Reading substitutions in a minibinder against a CoA-binding domain protein

The target is a CoA-binding domain-containing protein from Clostridiaceae.

Target sequence: MEISEFKSKKIWAVVGSIHNKEKFAYKIYKFLQEKGYIVYPVDPSGKSIDGKKSYTSLLELPEIPDAVDMVINPVKGVEYINQIKQLEIKYLWFQPGAESMELIERASSSGINVVYNKCVLVEFK

Starting binder sequence: SFFEDLFEEFKKFSDDPDSPIEYVLIYDEFIEKGESYEILKNKLIKKFPEMEKTIKREFSKLN

Folding the sequences together gives this model.
Amino acid sequence: MEISEFKSKKIWAVVGSIHNKEKFAYKIYKFLQEKGYIVYPVDPSGKSIDGKKSYTSLLELPEIPDAVDMVINPVKGVEYINQIKQLEIKYLWFQPGAESMELIERASSSGINVVYNKCVLVEFK
Amino acid sequence: SFFEDLFEEFKKFSDDPDSPIEYVLIYDEFIEKGESYEILKNKLIKKFPEMEKTIKREFSKLN
């Protein structure tokens, strides 16, 4: 699995509790924005992020992201895996702890390029 | 490996991915700065006091 391919993608979605500034989903969202990526915040709560509306699903986004960064527990992540498959998104990064064997297999069997057990805060710095 | 064994314990500790992410960041700093295993252990216990027994057990395997 090539990290460099992920770094070359321009449009990202981050999935997690991004409304909570103490959570890594928020920190990763801001980090990727600071690195120059276009980043859509997908938060199941639908709460505002920095005074702006978030999205509750990948299906609501104004454009299809090239890559998704999953920062949500794998039970809640199932729904988003289904959306990733439906939208034919080919790059999926599970942050440490967001993965499960089942989710990795579901994504990989559909031809999605999957990274797990690595953190973008380390790899993209 | 030691890293992978301890990482699995952090995944079991929390339903929230924040704990495993924090572990990865602390471990990356340990590698980058060349810190001692004692410093790494103490940082992890300070950040995750509820895991102190588990952390100490895994570190005791290093010698």

All structures and effects on binding described here are computed estimates that have not been tested by experiment.

Does the starting binder gain or lose affinity with phenylalanine in place of Ile21 and lysine in place of Glu32?

Result: It loses a great deal of predicted affinity. Ile21 rests against target Phe24, Gln95 and Pro96, and Glu32 forms a salt bridge with target Lys125. The mutant cannot be placed reliably, perhaps because the ring crowds its site or the two lysines repel.

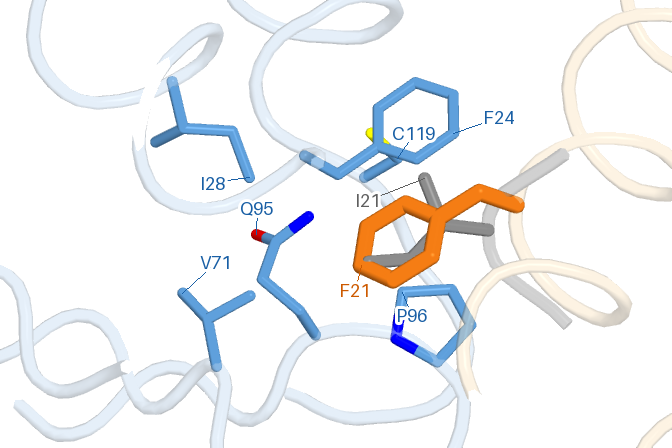
Phenylalanine (orange) in place of Ile21 (gray), with target residues including Phe24, Gln95 and Pro96 in blue. In every panel, a dashed line is a polar contact in that particular model; the description keeps to bonds found in a majority of the models.

What is the net effect on binding of leucine in place of Pro20 and histidine in place of Glu32?

Result: A predicted net gain, making this the best design so far. Leucine keeps proline's contacts with target Pro96 and Gly97, histidine gives up the salt bridge, and binder Pro17 now reaches target Asn73. These contacts do not reveal which substitution helps.

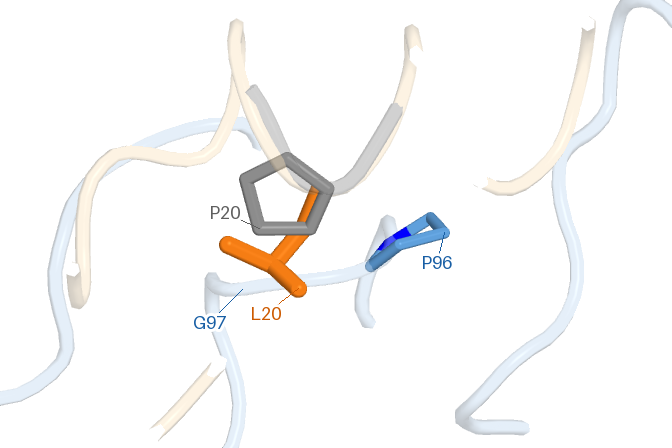
Leucine in place of Pro20, beside target Pro96 and Gly97.

How do isoleucine in place of Glu22 and serine in place of His32 alter this new design's interaction with the target?

Result: The modeled interaction is greatly diminished. Isoleucine touches target Phe24 as glutamate does, and position 32 still lacks a steady partner. Binder Pro17 trades target Asn73 for Ala98, which hardly explains so large a loss.

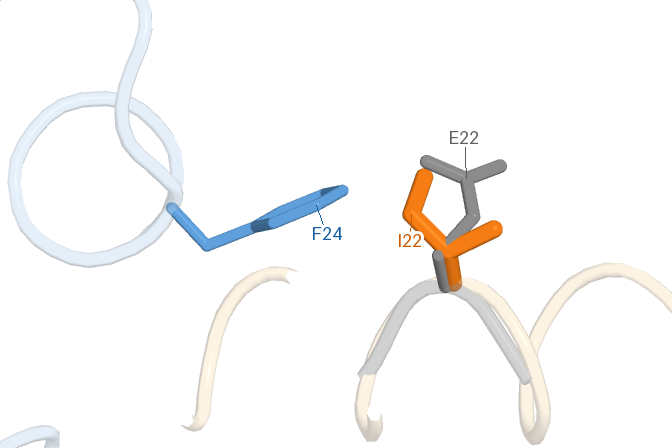
Isoleucine in place of Glu22, beside target Phe24.

Does the best design so far gain or lose affinity with leucine in place of Phe7 and glutamate in place of His32?

Result: It gains predicted affinity, and both substitutions are carried forward. Glu32 restores the salt bridge to target Lys125. In the first helix, the smaller Leu7 leaves target Pro96 but stays against Asn117, to which binder Lys11 now hydrogen bonds. Either substitution could be responsible.

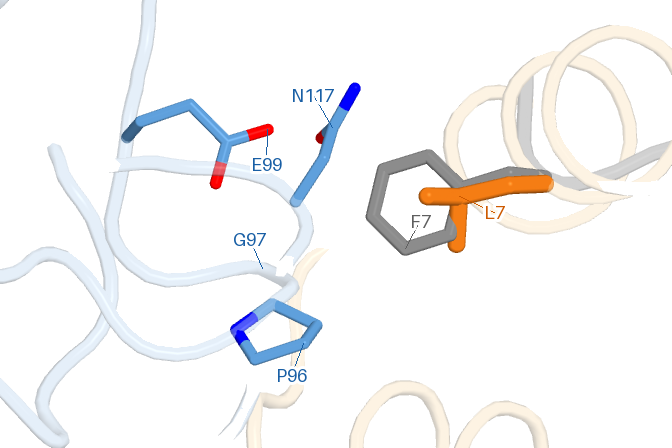
Leucine in place of Phe7, near target Pro96 and Asn117.

What is the net effect of threonine in place of Glu8 and lysine in place of Asp28?

Result: A net loss in predicted binding. Lys28 still leans on target Val122 but lacks aspartate's salt bridge to target Lys125. The charge reversal seems the likelier cause, since position 8 loses only a glancing contact with target Asn117.

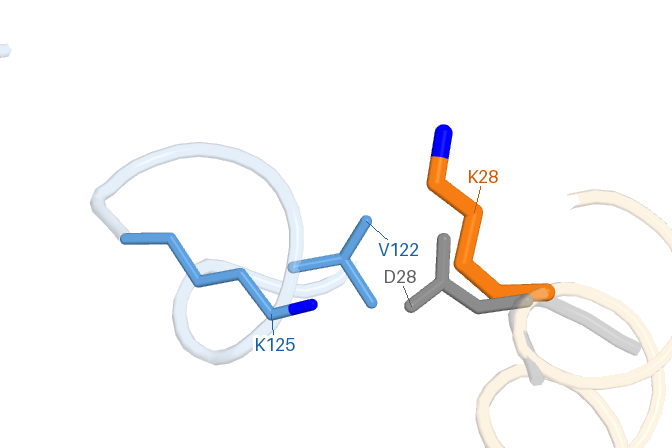
Lysine in place of Asp28, beside target Val122 and Lys125.

How do valine in place of Ile21 and aspartate in place of Leu25 alter the interaction?

Result: It is predicted to be greatly diminished, and no dependable bound arrangement emerges. Both original side chains extend from the second helix onto target Phe24, with Leu25 also meeting target Leu121. Shortening one and charging the other probably spoils this hydrophobic patch.

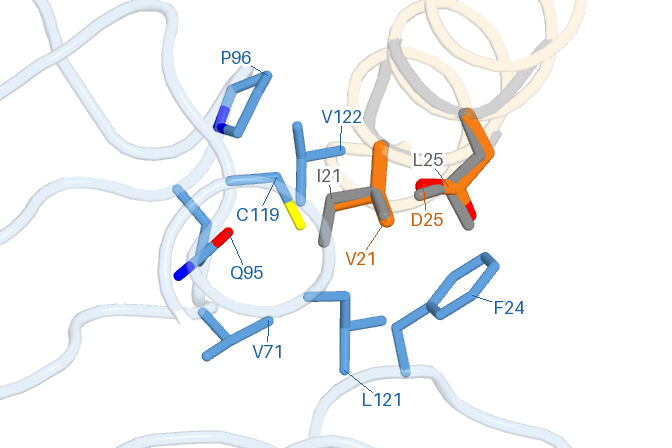
Valine in place of Ile21 and aspartate in place of Leu25, laid onto the earlier pose near target Phe24 and Leu121.

Is affinity gained or lost with tyrosine in place of Asp15 and isoleucine in place of Glu22?

Result: Much predicted affinity is lost. In the binder's loop, Asp15 only grazes the target, whereas tyrosine lies against target Pro74, Gly97 and Glu99 and hydrogen bonds to the last. Ile22 stays on target Phe24, but binder Leu20 and Leu25 lose target Gly97 and Leu121, respectively. New contacts need not mean a better design, and removing Glu22 may again be costly.

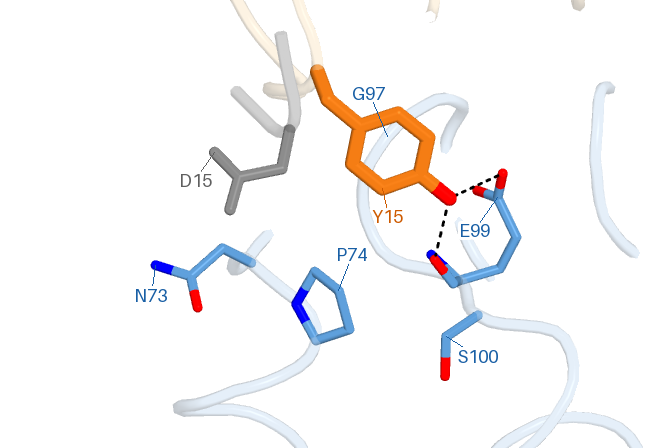
Tyrosine in place of Asp15, near target Pro74, Gly97 and Glu99.

What happens to binding overall with isoleucine in place of Glu8 and methionine in place of Glu22?

Result: A large predicted loss. The mutant has no trustworthy placement, so its contacts cannot be read. Glu8 is peripheral, which again casts suspicion on replacing Glu22 beside target Phe24.

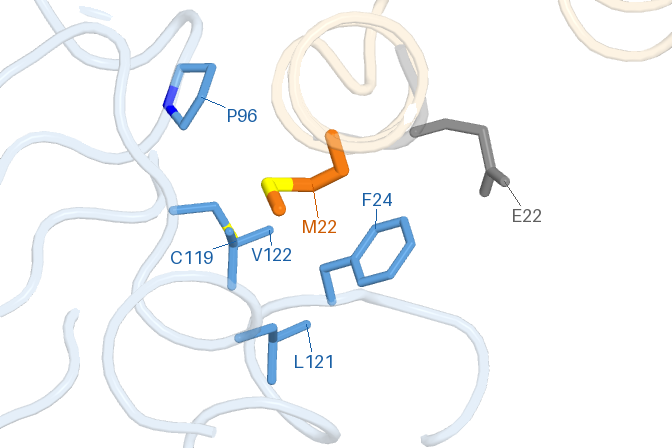
Methionine in place of Glu22, laid onto the earlier pose near target Phe24 and Leu121.

How does the interaction respond to proline in place of both Asp18 and Glu32?

Result: The computed interaction is greatly diminished, with no reliable binding geometry. Asp18 normally sits against target Lys23 and Phe24 and hydrogen bonds to the latter's backbone, while Glu32 pairs with target Lys125. Proline can reproduce neither side chain's polar contact and may also distort the helix.

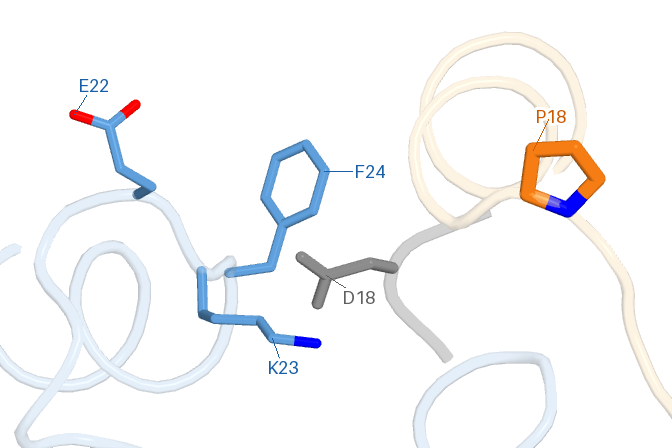
Proline in place of Asp18, laid onto the earlier pose near target Lys23 and Phe24.

Does affinity rise or fall with threonine in place of Ile21 and aspartate in place of Glu32?

Result: Predicted affinity falls. Asp32 preserves the salt bridge, but Thr21 keeps only target Phe24, losing Gln95 and Pro96. A smaller, more polar side chain probably fills this site poorly.

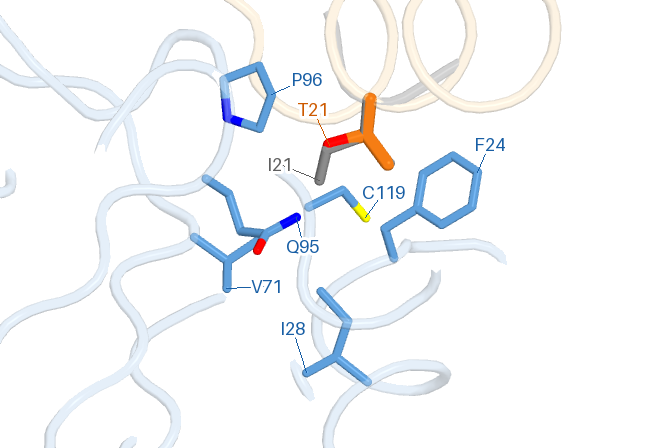
Threonine in place of Ile21, near target Phe24, Gln95 and Pro96.

What is the net effect of valine in place of Ile21 and arginine in place of Asp28?

Result: A large net loss in modeled binding. Valine also falls short of target Gln95 and Pro96, suggesting that reach matters even for a nonpolar side chain. Arg28 touches target Val122 but forfeits the pairing with Lys125. A new salt bridge from binder Asp18 to target Lys23 does not compensate.

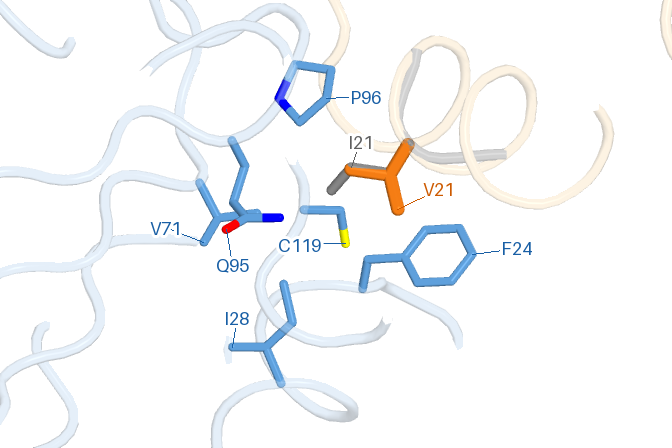
Valine in place of Ile21, near target Phe24, Gln95 and Pro96.

How do serine in place of Ile39 and glutamate in place of Lys56 alter the interaction?

Result: They leave the predicted interaction essentially unaltered and are not kept. These positions, in the third and fourth helices, have no lasting contact with the target before or after.

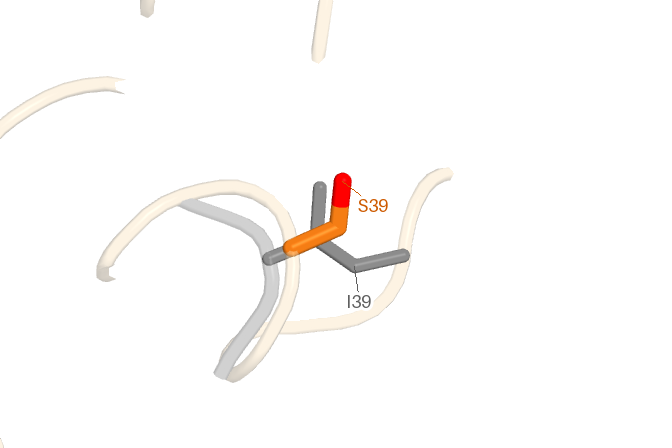
Serine in place of Ile39, with no target residue near enough to draw.

Does the binder gain or lose affinity with glutamate in place of Asp18 and methionine in place of Glu22?

Result: It is predicted to lose affinity heavily. Glu18 keeps the charge but loses aspartate's contacts, including the backbone hydrogen bond, so length may matter here. Met22 touches target Phe24 and Leu121, yet the binder shifts and its Pro17 leaves target Val71, Asn73 and Ala98.

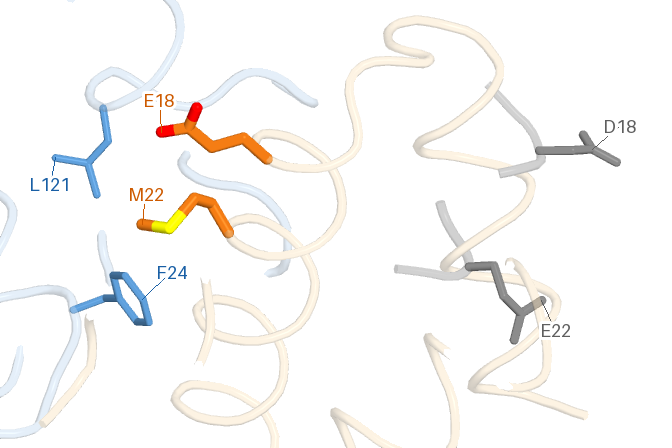
Glutamate in place of Asp18 and methionine in place of Glu22, with the old binder laid onto the new pose near target Phe24 and Leu121.

What is the net effect of arginine in place of Lys11 and proline in place of Asp16?

Result: A predicted net loss in binding. Arginine retains lysine's links to target Glu99 and Asn117. In the loop, Pro16 meets target Gly97 where aspartate brushed Lys23, and binder Ile21 loses target Pro96. Proline may reshape the loop unfavorably, though its effect is not isolated.

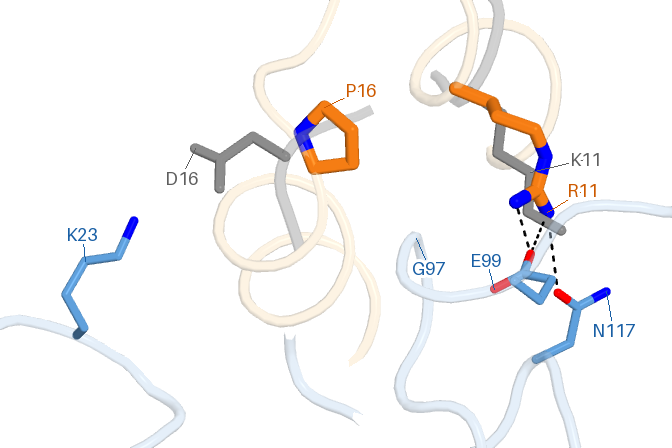
Arginine in place of Lys11 and proline in place of Asp16, near target Lys23, Gly97, Glu99 and Asn117.

How do leucine in place of Glu4 and proline in place of Leu20 alter the interaction?

Result: The predicted interaction is enhanced, and this mutant becomes the best design so far. Leu4 reaches target Asn117, whereas glutamate had no steady partner, and Pro20 holds target Pro96 and Gly97. Binder Asp16 gains a salt bridge to target Lys23, although binder Glu8 approaches the like-charged target Glu99. Added packing or a firmer start to the second helix could explain the gain.

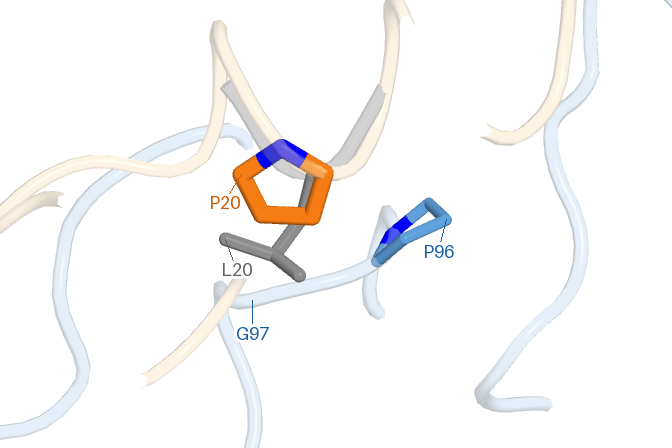
Proline in place of Leu20, beside target Pro96 and Gly97.

Does this design gain or lose affinity with phenylalanine in place of Leu4 and asparagine in place of Pro17?

Result: It loses predicted affinity. Phe4 still meets target Asn117, and Asn17 adds hydrogen bonds to the backbone of target Ile72, Pro96 and Gly97, while binder Pro20 loses Gly97. Those bonds may not repay the cost of burying an amide and surrendering proline's rigidity.

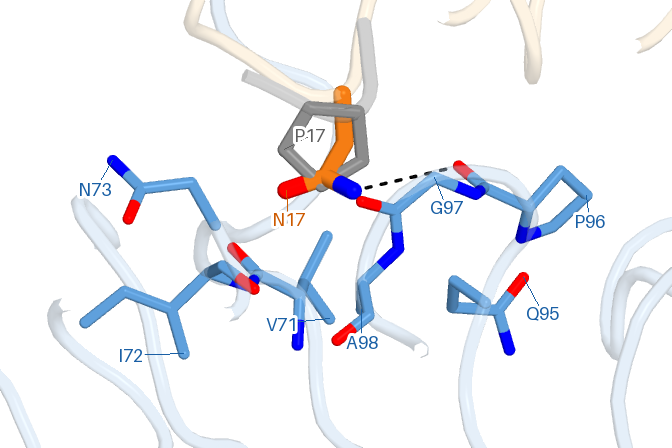
Asparagine in place of Pro17, near target Val71, Ile72, Pro96 and Gly97.

What is the net effect of aspartate in place of Leu4 and serine in place of Pro20?

Result: Essentially none on predicted binding, so neither is kept. Asp4 only skims target Asn117, and Ser20 retains target Pro96 without Gly97. Binder Glu8 no longer sits close to target Glu99, which may offset the lighter packing.

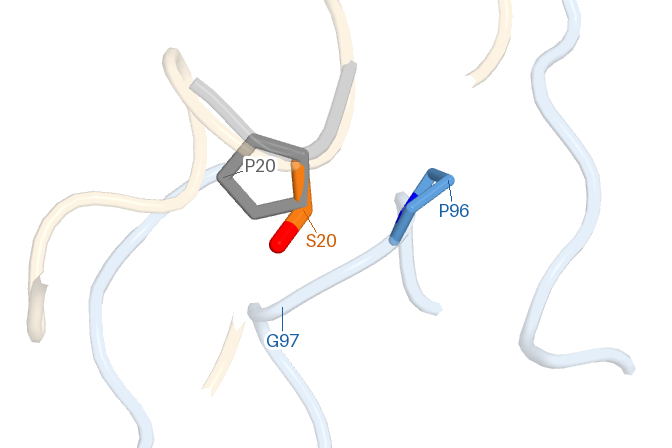
Serine in place of Pro20, beside target Pro96 and Gly97.

How do asparagine in place of Leu4 and alanine in place of Pro20 alter the interaction?

Result: The modeled interaction is about the same, and the best design so far stands. Again position 4 loosens from target Asn117 and position 20 keeps only target Pro96, suggesting that both have some latitude.

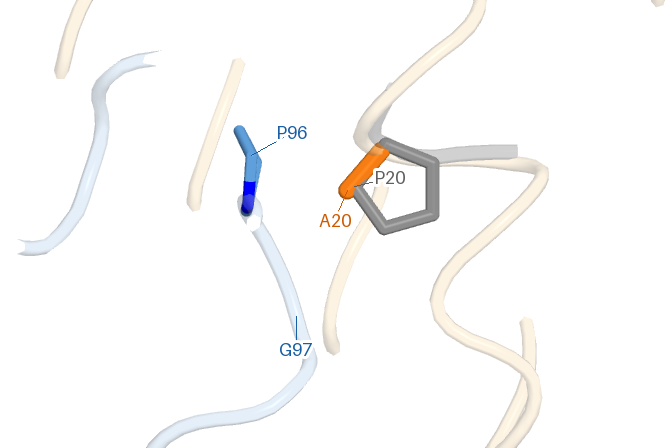
Alanine in place of Pro20, beside target Pro96 and Gly97.

Is affinity gained or lost with proline in place of Ser19 and serine in place of Pro20?

Result: Neither; predicted affinity is roughly conserved. Position 19 makes no steady target contact with either side chain, and Ser20 stays on target Pro96 while releasing Gly97.

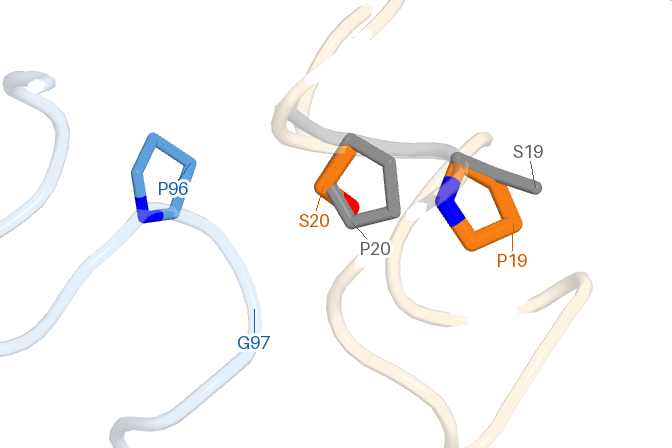
Proline in place of Ser19 and serine in place of Pro20, near target Pro96 and Gly97.

The best design overall is the mutant that introduces Leu4 and restores Pro20. It differs from the start only by leucine in place of Glu4 and of Phe7, and is predicted to bind far better.

Final binder sequence: SFFLDLLEEFKKFSDDPDSPIEYVLIYDEFIEKGESYEILKNKLIKKFPEMEKTIKREFSKLN

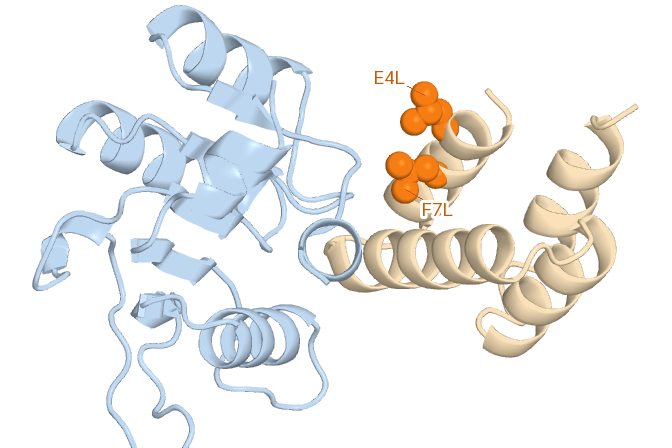
The final complex, with the target pale blue, the binder pale orange and the substituted Leu4 and Leu7 as orange spheres.

The predictions favor a hydrophobic center on the binder's second helix, where Ile21, Val24 and Leu25 together cover target Phe24, Pro96 and Leu121. Binder Pro17 fits against target Val71, Ile72, Gly97 and Ala98. Acidic binder residues flank this center: Asp16 and Asp18 face target Lys23, with the short Asp18 also bonding to the backbone of target Phe24, while Asp28 and Glu32 face target Lys125. From the first helix, the favored leucines at 4 and 7 meet target Asn117, and Lys11 pairs with target Glu99. Binder positions 4 and 20 tolerate several alternatives.

Because the substitutions come in pairs, individual preferences are inferences. With that caution, the binder changes to avoid are a bulkier, smaller or polar residue at 21, aspartate at 25, a positive charge at 28, and replacement of Pro17 or Asp18. The predictions also favor keeping binder Glu22: every mutant with a hydrophobic residue there fares far worse, although the contacts do not show why.